# Designing a minibinder for an HTH gntR-type domain-containing protein

The target is an HTH gntR-type domain-containing protein from unclassified Thermoplasmatales.

Target sequence: MQAGVFLKIEFNSDIPLYQQIRDQIVEAIADGTLKEGQIIPSARSMAKNLGINYHTVNKSYNILVLEGFISMNSKRQLLVMPASGAQLKRFLDDWSSVEISLINEAKAMGFEPEKIMEIFRKLVLTPKKS

Starting binder: DDFRSRINQLFEEIYFDDDDDDDEDDDELGLLAATLLTQFLDAVEEGDEAEAKNKLKEAVKALGLTKRKPRFVRRLIDLVRNVFYKYFGQ

Predicted complex (target, then binder):
């Protein structure tokens, strides 16, 4: 059993396997299952445990490195990273663009700014299940 | 195309264009190179010339130790140097 990382691969999904792996690792970081500084299995070890092609896992890991979620240290171990200042700033810029688009859609549907803020506050503060 | 996305695309082209070896044991070189590139690009985006230069030196040193995929390593170092000069050169 893989300590600290549990991935569920859906072979019948329209979502490519490398994206499923990437998304689930990001989700594990977001919910605290994977902690900052935690070592994750190598791409070779992960592929063996999942019974999938090594290149699929390696592709996911490269994406995660380029996005700044993991990195390789001097001992060739893969670590969960804290957000860097540059990546945090770029994320906020990209996120703001998506938020502006969604806000404009809500305004076009007739929602007032105060209502939009109320909905957003509830979504941010709602426990995952309700 | 934004700056980060274009550089990441070039990295993939350089890495996968080198077909000297399709060996699955190359995952550490690719992940190390991606890590060094990411750290360098972070410094460039922050406008920190001293840090970017330091990360360039780290990349040259770390990638110069490997004898695997020498064309990939040379092209990646050239890419990083070109980015450095574009943003901080005279």
């Amino acid at each position: 059993m893989q300590a600290g990382v549990f991935l569920k691969i859906e072979f019948n999904s329209d979502i490519p396997l490398y994206q499923q792996i990437r998304d689930q690792i990001v989700e594990a970081i977001a919910d605290g299952t994977l902690k900052e500084g935690q070592i994750i299995p190598s791409a070779r070890s992960m592929a063996k445990n999942l019974g999938i092609n090594y290149h699929t896992v390696n592709k996911s890991y490269n994406i995660l490195v380029l996005e700044g979620f993991i990195s390789m240290n001097s001992k060739r171990q893969l670590l969960v990273m804290p957000a860097s200042g540059a990546q945090l700033k770029r994320f906020l810029d990209d996120w703001s663009s998506v938020e502006i688009s969604l806000i404009n859609e809500a305004k076009a549907m007739g929602f007032e700014p105060e209502k939009i803020m109320e909905i957003f506050r509830k979504l941010v503060l709602t426990p995952k299940k309700s | 195309d934004d700056f980060r996305s274009r550089i990441n695309q070039l990295f993939e082209e350089i890495y996968f264009d080198d077909d000297d070896d399709d060996d699955e044991d190359d995952d550490e070189l690719g992940l190390l190179a991606a890590t060094l590139l990411t750290q360098f690009l972070d410094a460039v985006e922050e406008g920190d010339e001293a840090e970017a230069k330091n990360k360039l030196k780290e990349a040259v040193k770390a990638l110069g130790l490997t004898k695997r995929k020498p064309r990939f390593v040379r092209r990646l170092i050239d890419l990083v140097r070109n980015v450095f000069y574009k943003y901080f050169g005279q």

Every structure here, and every rise, fall or tie in binding, is a computational estimate rather than a measurement.

## The acidic side chains and their neighbours

Q: The first mutant changes binder residues R4→N, E24→V, E28→Y and G30→V. R4, in helix 1, lies against the like-charged target R90. In helix 2, E24 makes a backbone hydrogen bond to target Y54, E28 meets M72 and pairs with R76, and G30 grazes N62. Keep or toss?

A: Toss; predicted binding worsens, and the model cannot place the binder reliably. Losing the E28 salt bridge may contribute, but no change is tested alone.

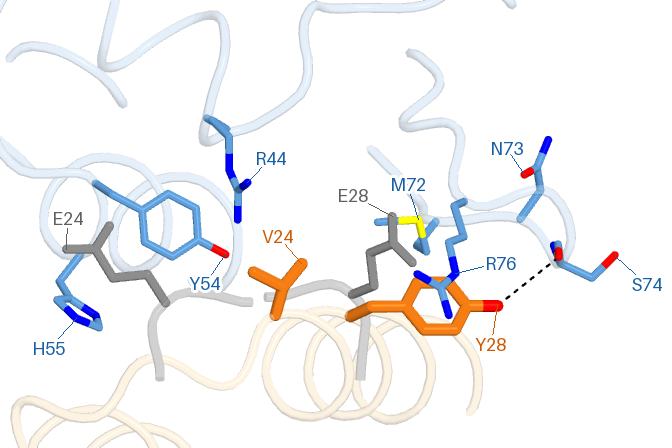
E28→Y and E24→V near target Y54, M72 and R76, with old side chains gray, new ones orange and target residues blue. Here and below, any dashes link polar atoms that lie close in one sampled model; a bond that most other predictions lack is treated as absent in the text.

Q: Binder D26 has no lasting target contact, while T35 hydrogen-bonds to the backbone of M72 on a target strand. How does the D26→N, T35→D mutant compare with the parent sequence?

A: It is predicted to bind about as well, so the parent stays. N26 remains uninvolved, and D35 keeps the hydrogen bond while resting against M72. Contacts gained and lost elsewhere may balance out.

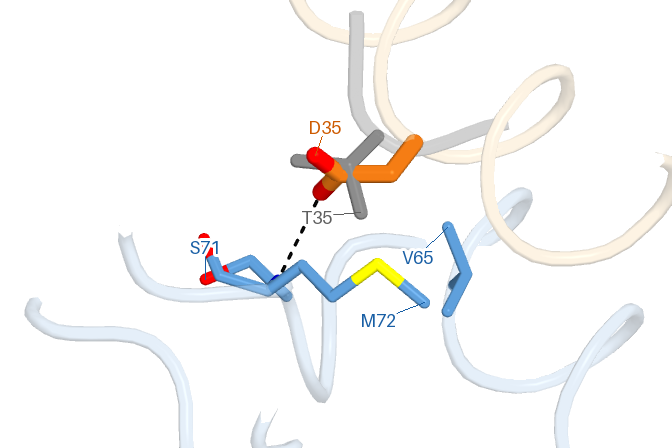
T35→D beside target V65, S71 and M72.

Q: Binder R4 sits by target R90, and L32 brushes target M72 and R76. If I introduce R4→D and L32→T, does binding go down?

A: Yes, the prediction drops, with no dependable complex. An acid facing R90 looks sensible, so charge alone does not explain this. The smaller, more polar T32 could be responsible.

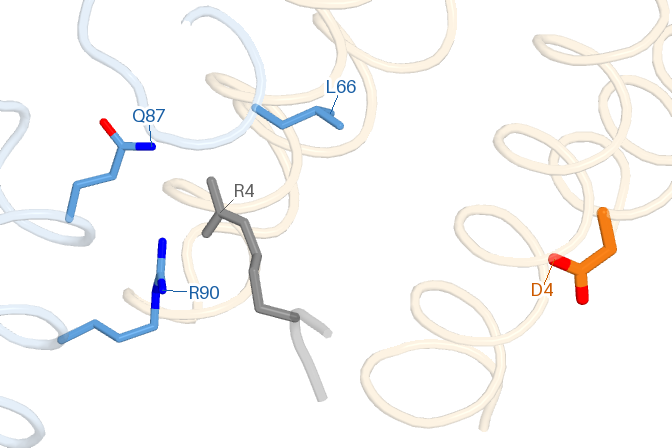
R4→D, overlaid on the parent's pose, near target L66, Q87 and R90.

Q: Binder D25 and E45, both in helix 2, form salt bridges with target R44 and R90 respectively. Is binding enhanced by D25→N with E45→P?

A: No, it is predicted to diminish, and the binder's placement is uncertain. Both charges disappear, and proline, lacking a backbone NH, may disturb the helix.

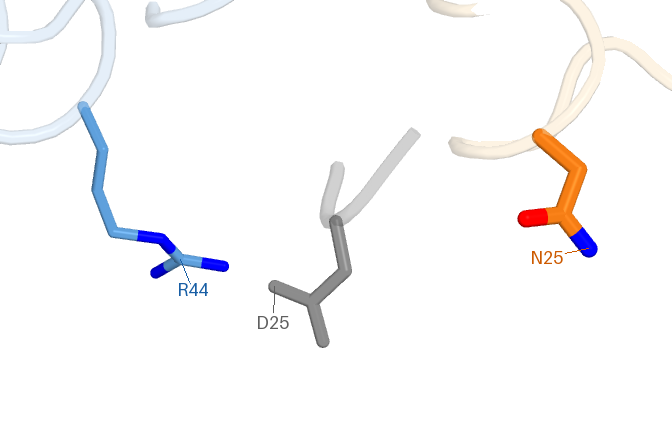
D25→N, overlaid on the parent's pose, beside target R44.

## Along the target helix bearing Y54, Y61 and V65

Q: Binder N8 touches target L66, D25 pairs with R44, D27 lies against Y54 and N58, and L31 nestles among Y61, N62, M72 and L78. N8→L, D25→P, D27→S and L31→S: keep or toss?

A: Toss; modelled binding weakens and no clear docking emerges. Serine probably cannot fill the largely nonpolar pocket around L31, though the proline is also suspect.

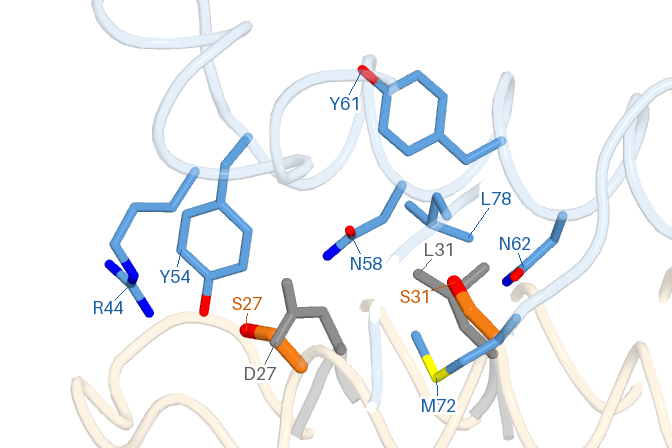
L31→S and D27→S among target Y54, N58, Y61, N62, M72 and L78.

Q: Binder D27 rests on target Y54 and N58, and T35 bonds to the target M72 backbone. Describe how the D27→Y, T35→G mutant binds relative to the parent sequence.

A: Much the same, by prediction, and the parent stands. Y27 adds contact with target H55, while G35 loses the hydrogen bond and only skims V65 and S71. Either the effects cancel or neither matters much.

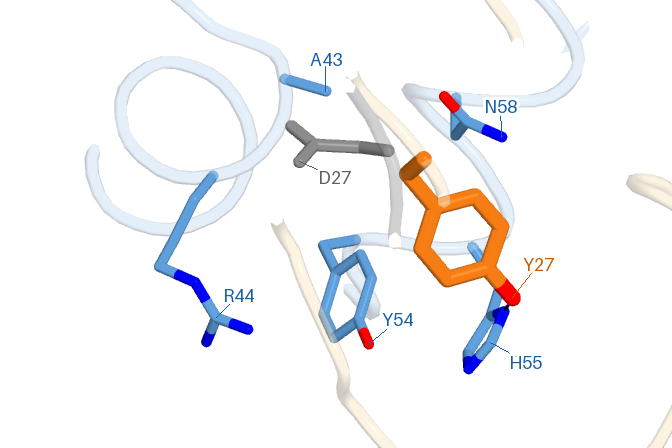
D27→Y near target Y54, H55 and N58.

Q: Along helix 2, binder E24 contacts target Y54, A34 meets V65 and L66, D42 touches A86, and E45 pairs with R90. If I introduce E24→K, A34→G, D42→P and E45→I, does binding fall?

A: Yes, it is expected to fall, and the model finds no convincing arrangement. Glycine and proline both tend to destabilize helices, and three acids are removed near target arginines.

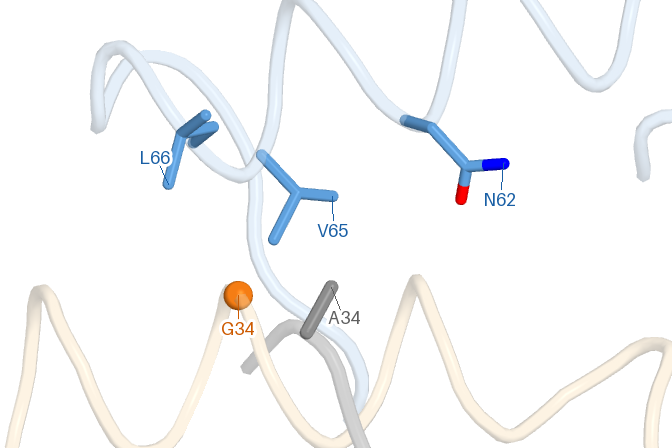
A34→G facing target N62, V65 and L66.

Q: Binder F11 grazes target N62, L31 fills the pocket by Y61, and D42 and E46 touch A86, with E46 bonding to its backbone. Do F11→L, L31→I, D42→N and E46→D enhance binding?

A: No, predicted binding is essentially unaltered, and the parent remains. L11 has no lasting contact, N42 and D46 make only faint ones, and I31 still meets target Y61 and M72. Isoleucine probably serves because it matches leucine's size and nonpolar character.

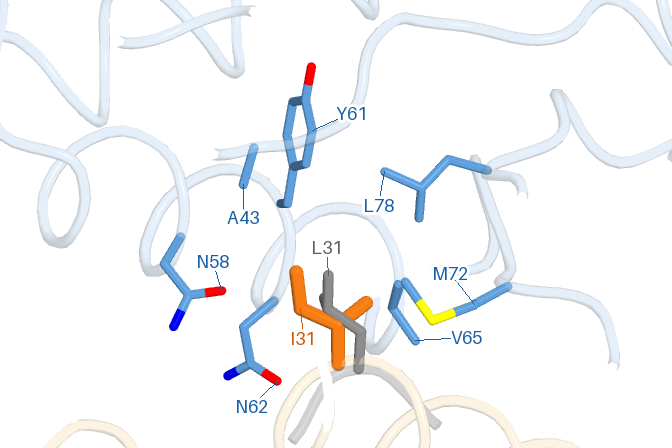
L31→I near target Y61, N62, M72 and L78.

Q: Binder E24 contacts target Y54, L31 occupies its pocket, L32 skims M72 and R76, and D42 meets A86. Are E24→R, L31→V, L32→I and D42→E worth keeping?

A: No; computed binding worsens, without a trustworthy complex. Valine may underfill the pocket, and R24 brings positive charge toward target R44.

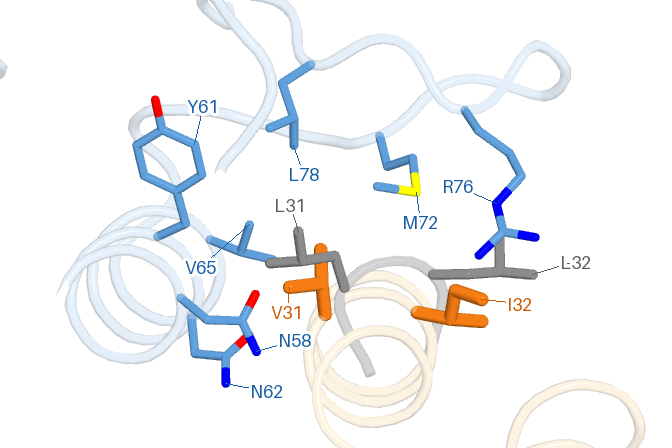
L31→V and L32→I near target Y61, M72 and R76.

Q: Binder R4 lies by target R90, D27 by Y54 and N58, L31 by Y61 and M72, and E46 bonds to the A86 backbone. How does a mutant with R4→Q, D27→E, L31→F and E46→P compare with the parent sequence?

A: It is predicted to bind more weakly, and its position on the target is unresolved. Phenylalanine may be too bulky for the pocket, but the other changes, including a proline, cloud that inference.

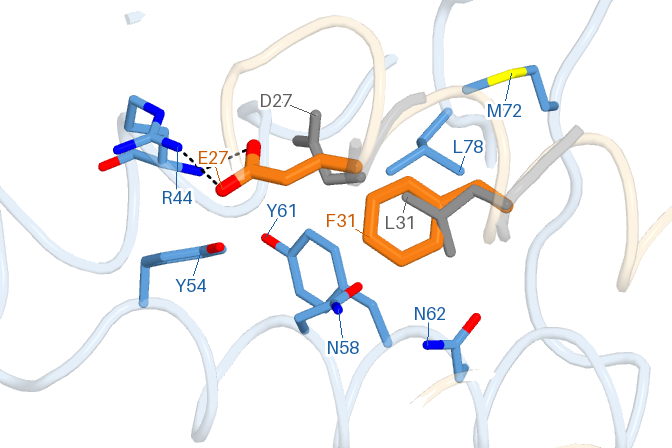
L31→F and D27→E near target Y54, N58, Y61 and M72.

Q: Binder R4 neighbours target R90, D26 makes no regular contact, G30 brushes N62, and L31 sits against Y61 and M72. Does binding drop with R4→K, D26→A, G30→P and L31→N?

A: Yes, the estimate drops, and no reliable binding mode appears. A proline within helix 2 and a polar amide in the pocket are both plausible causes.

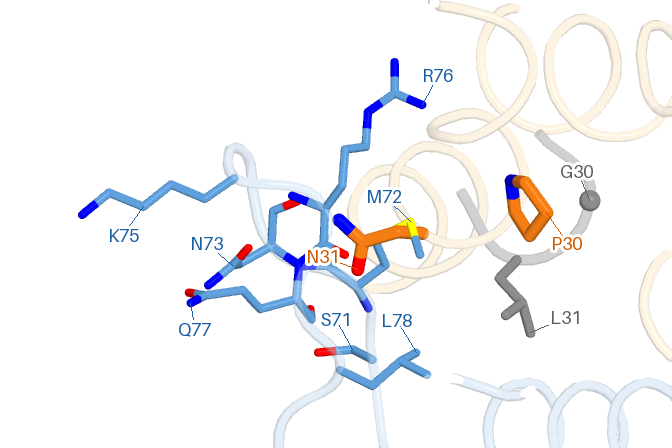
L31→N and G30→P, overlaid on the parent's pose, near target M72, R76 and L78.

## Around target N62, L66 and S71

Q: Binder F11, in helix 1, only just reaches target N62. T38, in helix 2, hydrogen-bonds to the target V65 backbone. Is binding enhanced by F11→Y and T38→V?

A: Yes, predicted binding is greatly enhanced, and this mutant becomes the parent sequence. Y11 hydrogen-bonds to target N62 and lies against N62 and L66, while V38 gives up its hydrogen bond and meets L66. Binder D27 also gains a bond to Y54, and L32 settles against M72.

Tyrosine offers a hydroxyl that phenylalanine and leucine lack, and valine resembles threonine in shape but better suits a leucine neighbour. Either or both could account for the gain.

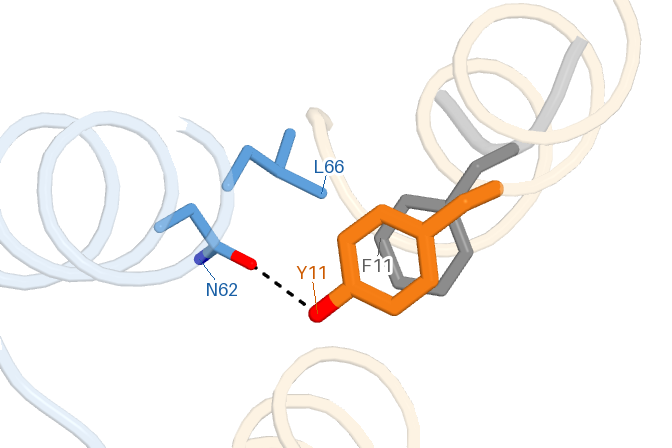
F11→Y beside target N62 and L66.

Q: In this parent, binder N8 skims target L66, F16 contacts N62 and I63, and the loop residue D21 has no steady partner. T35 touches target S71 and bonds to the M72 backbone. N8→I, F16→I, D21→T and T35→S: keep or toss?

A: Keep; predicted binding improves, making this the new parent sequence. I8 rests against target L66, I16 retains N62, and T21 stays uninvolved. S35 keeps the backbone bond and adds one to target S71, as does binder Q39. More nonpolar cover for L66 and extra bonds to the strand may both help, though their shares are unknown.

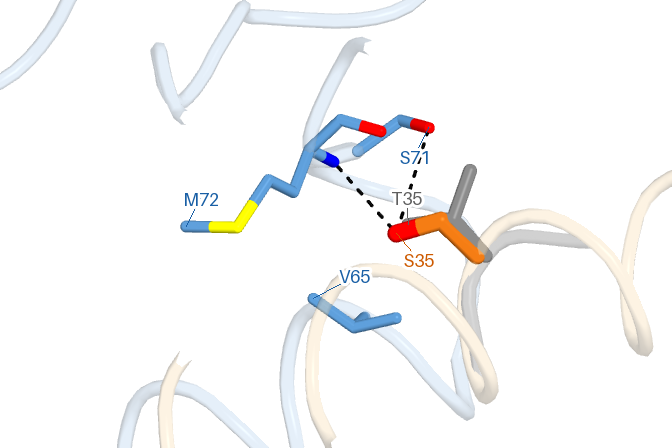
T35→S beside target V65, S71 and M72.

## Near target Y54, M72 and R76

Q: Binder R4 adjoins target R90, D27 bonds to Y54, L32 touches M72, and S35 bonds to S71 and M72. Describe binding with R4→Y, D27→F, L32→H and S35→M, relative to the parent sequence.

A: It is predicted to be far weaker, with no credible docking. The earlier mutant with Y27 and G35 held level, so neither a ring at 27 nor a lost bond at 35 is a sufficient explanation. Methionine may crowd the strand, or histidine may suit M72 poorly.

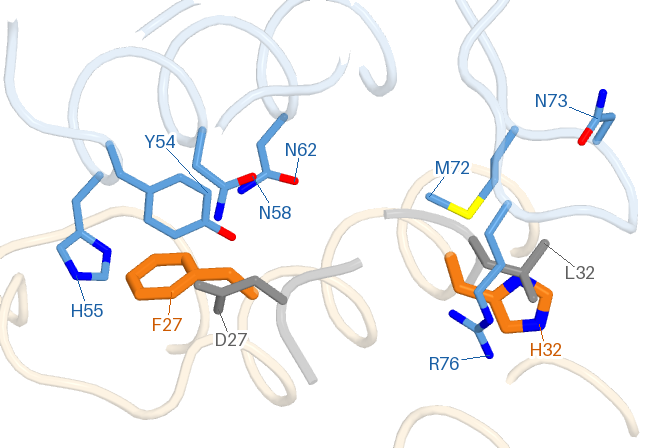
D27→F and L32→H near target Y54, N58, M72 and R76.

Q: Binder D2, in helix 1, has no consistent target contact, and L29 grazes target R76. If I introduce D2→T and L29→I, does binding go down?

A: No, it holds steady in the prediction, and the parent is retained. T2 is equally uninvolved and I29 still grazes R76, so both positions seem peripheral.

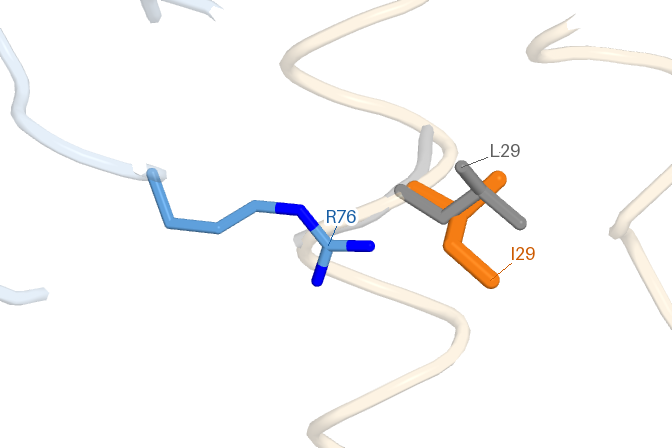
L29→I beside target R76.

Q: Binder I16 touches target N62, D20 lies in the loop without a regular partner, D27 bonds to Y54 and touches N58, and V38 meets L66. Do I16→L, D20→E, D27→N and V38→I enhance binding?

A: No, modelled binding is about unchanged, so none is carried forward. L16, N27 and I38 preserve those contacts, E20 adds none, and binder D19 picks up target H55. Position 27 apparently does not need a charge.

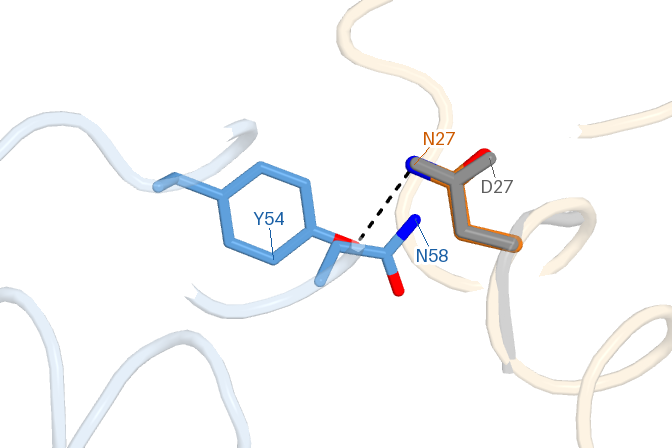
D27→N beside target Y54 and N58.

Q: Binder I16 contacts target N62, D27 bonds to Y54, E28 touches M72 and pairs with R76, and E46 bonds to the backbone of G85 and A86. I16→L, D27→S, E28→P and E46→Y: keep or toss?

A: Toss; predicted binding worsens. L16 still meets target N62, and S27 bonds to both Y54 and N58. However, P28 loses the salt bridge, and Y46 touches G85 and A86 without hydrogen bonds. Those losses, or proline's strain on the helix, are the likeliest reasons.

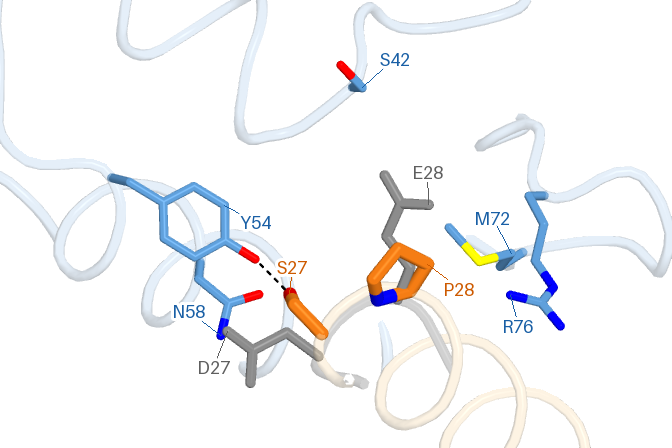
D27→S and E28→P near target Y54, N58, M72 and R76.

## What the target asks of a binder

The best design carries F11→Y and T38→V together with N8→I, F16→I, D21→T and T35→S. It is predicted to bind far better than the starting binder, with a confidently modelled interface.

Final binder: DDFRSRIIQLYEEIYIDDDDTDDEDDDELGLLAASLLVQFLDAVEEGDEAEAKNKLKEAVKALGLTKRKPRFVRRLIDLVRNVFYKYFGQ

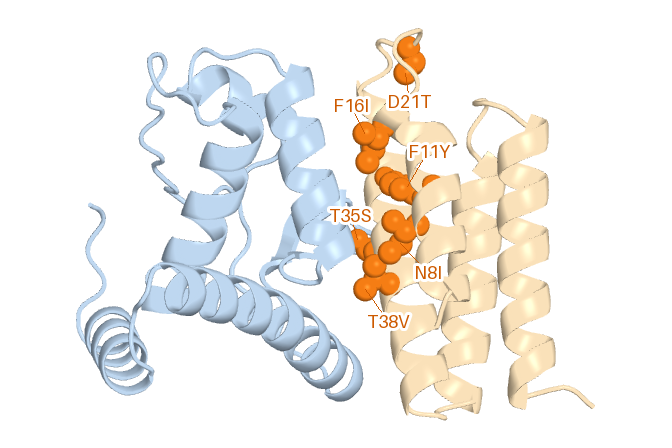
The final complex, with the target pale blue, the binder pale orange and side chains that differ from the start as orange spheres.

The predictions favor nonpolar cover for target L66, supplied by binder I8 and valine or isoleucine at 38, with Y11 hydrogen-bonding to target N62. They favor leucine or isoleucine at 31 against target Y61 and M72, leucine at 32, and a small side chain at 35, where serine bonds to target S71 and the M72 backbone. Position 27 is more permissive, with aspartate and asparagine both bonding to target Y54.

Around this core, the best model pairs binder E24 with target R44, E28 with R76, and D42 and E45 with R90, while E46 bonds to the G85 and A86 backbone. Because changes always come in groups, each of these preferences is an inference.

The predictions disfavor prolines in helix 2, a polar, smaller or aromatic residue at 31, and removal of the acids at 24, 25, 28 or 45. Every mutant replacing binder R4 also fares worse, although its contact with the like-charged target R90 does not explain why.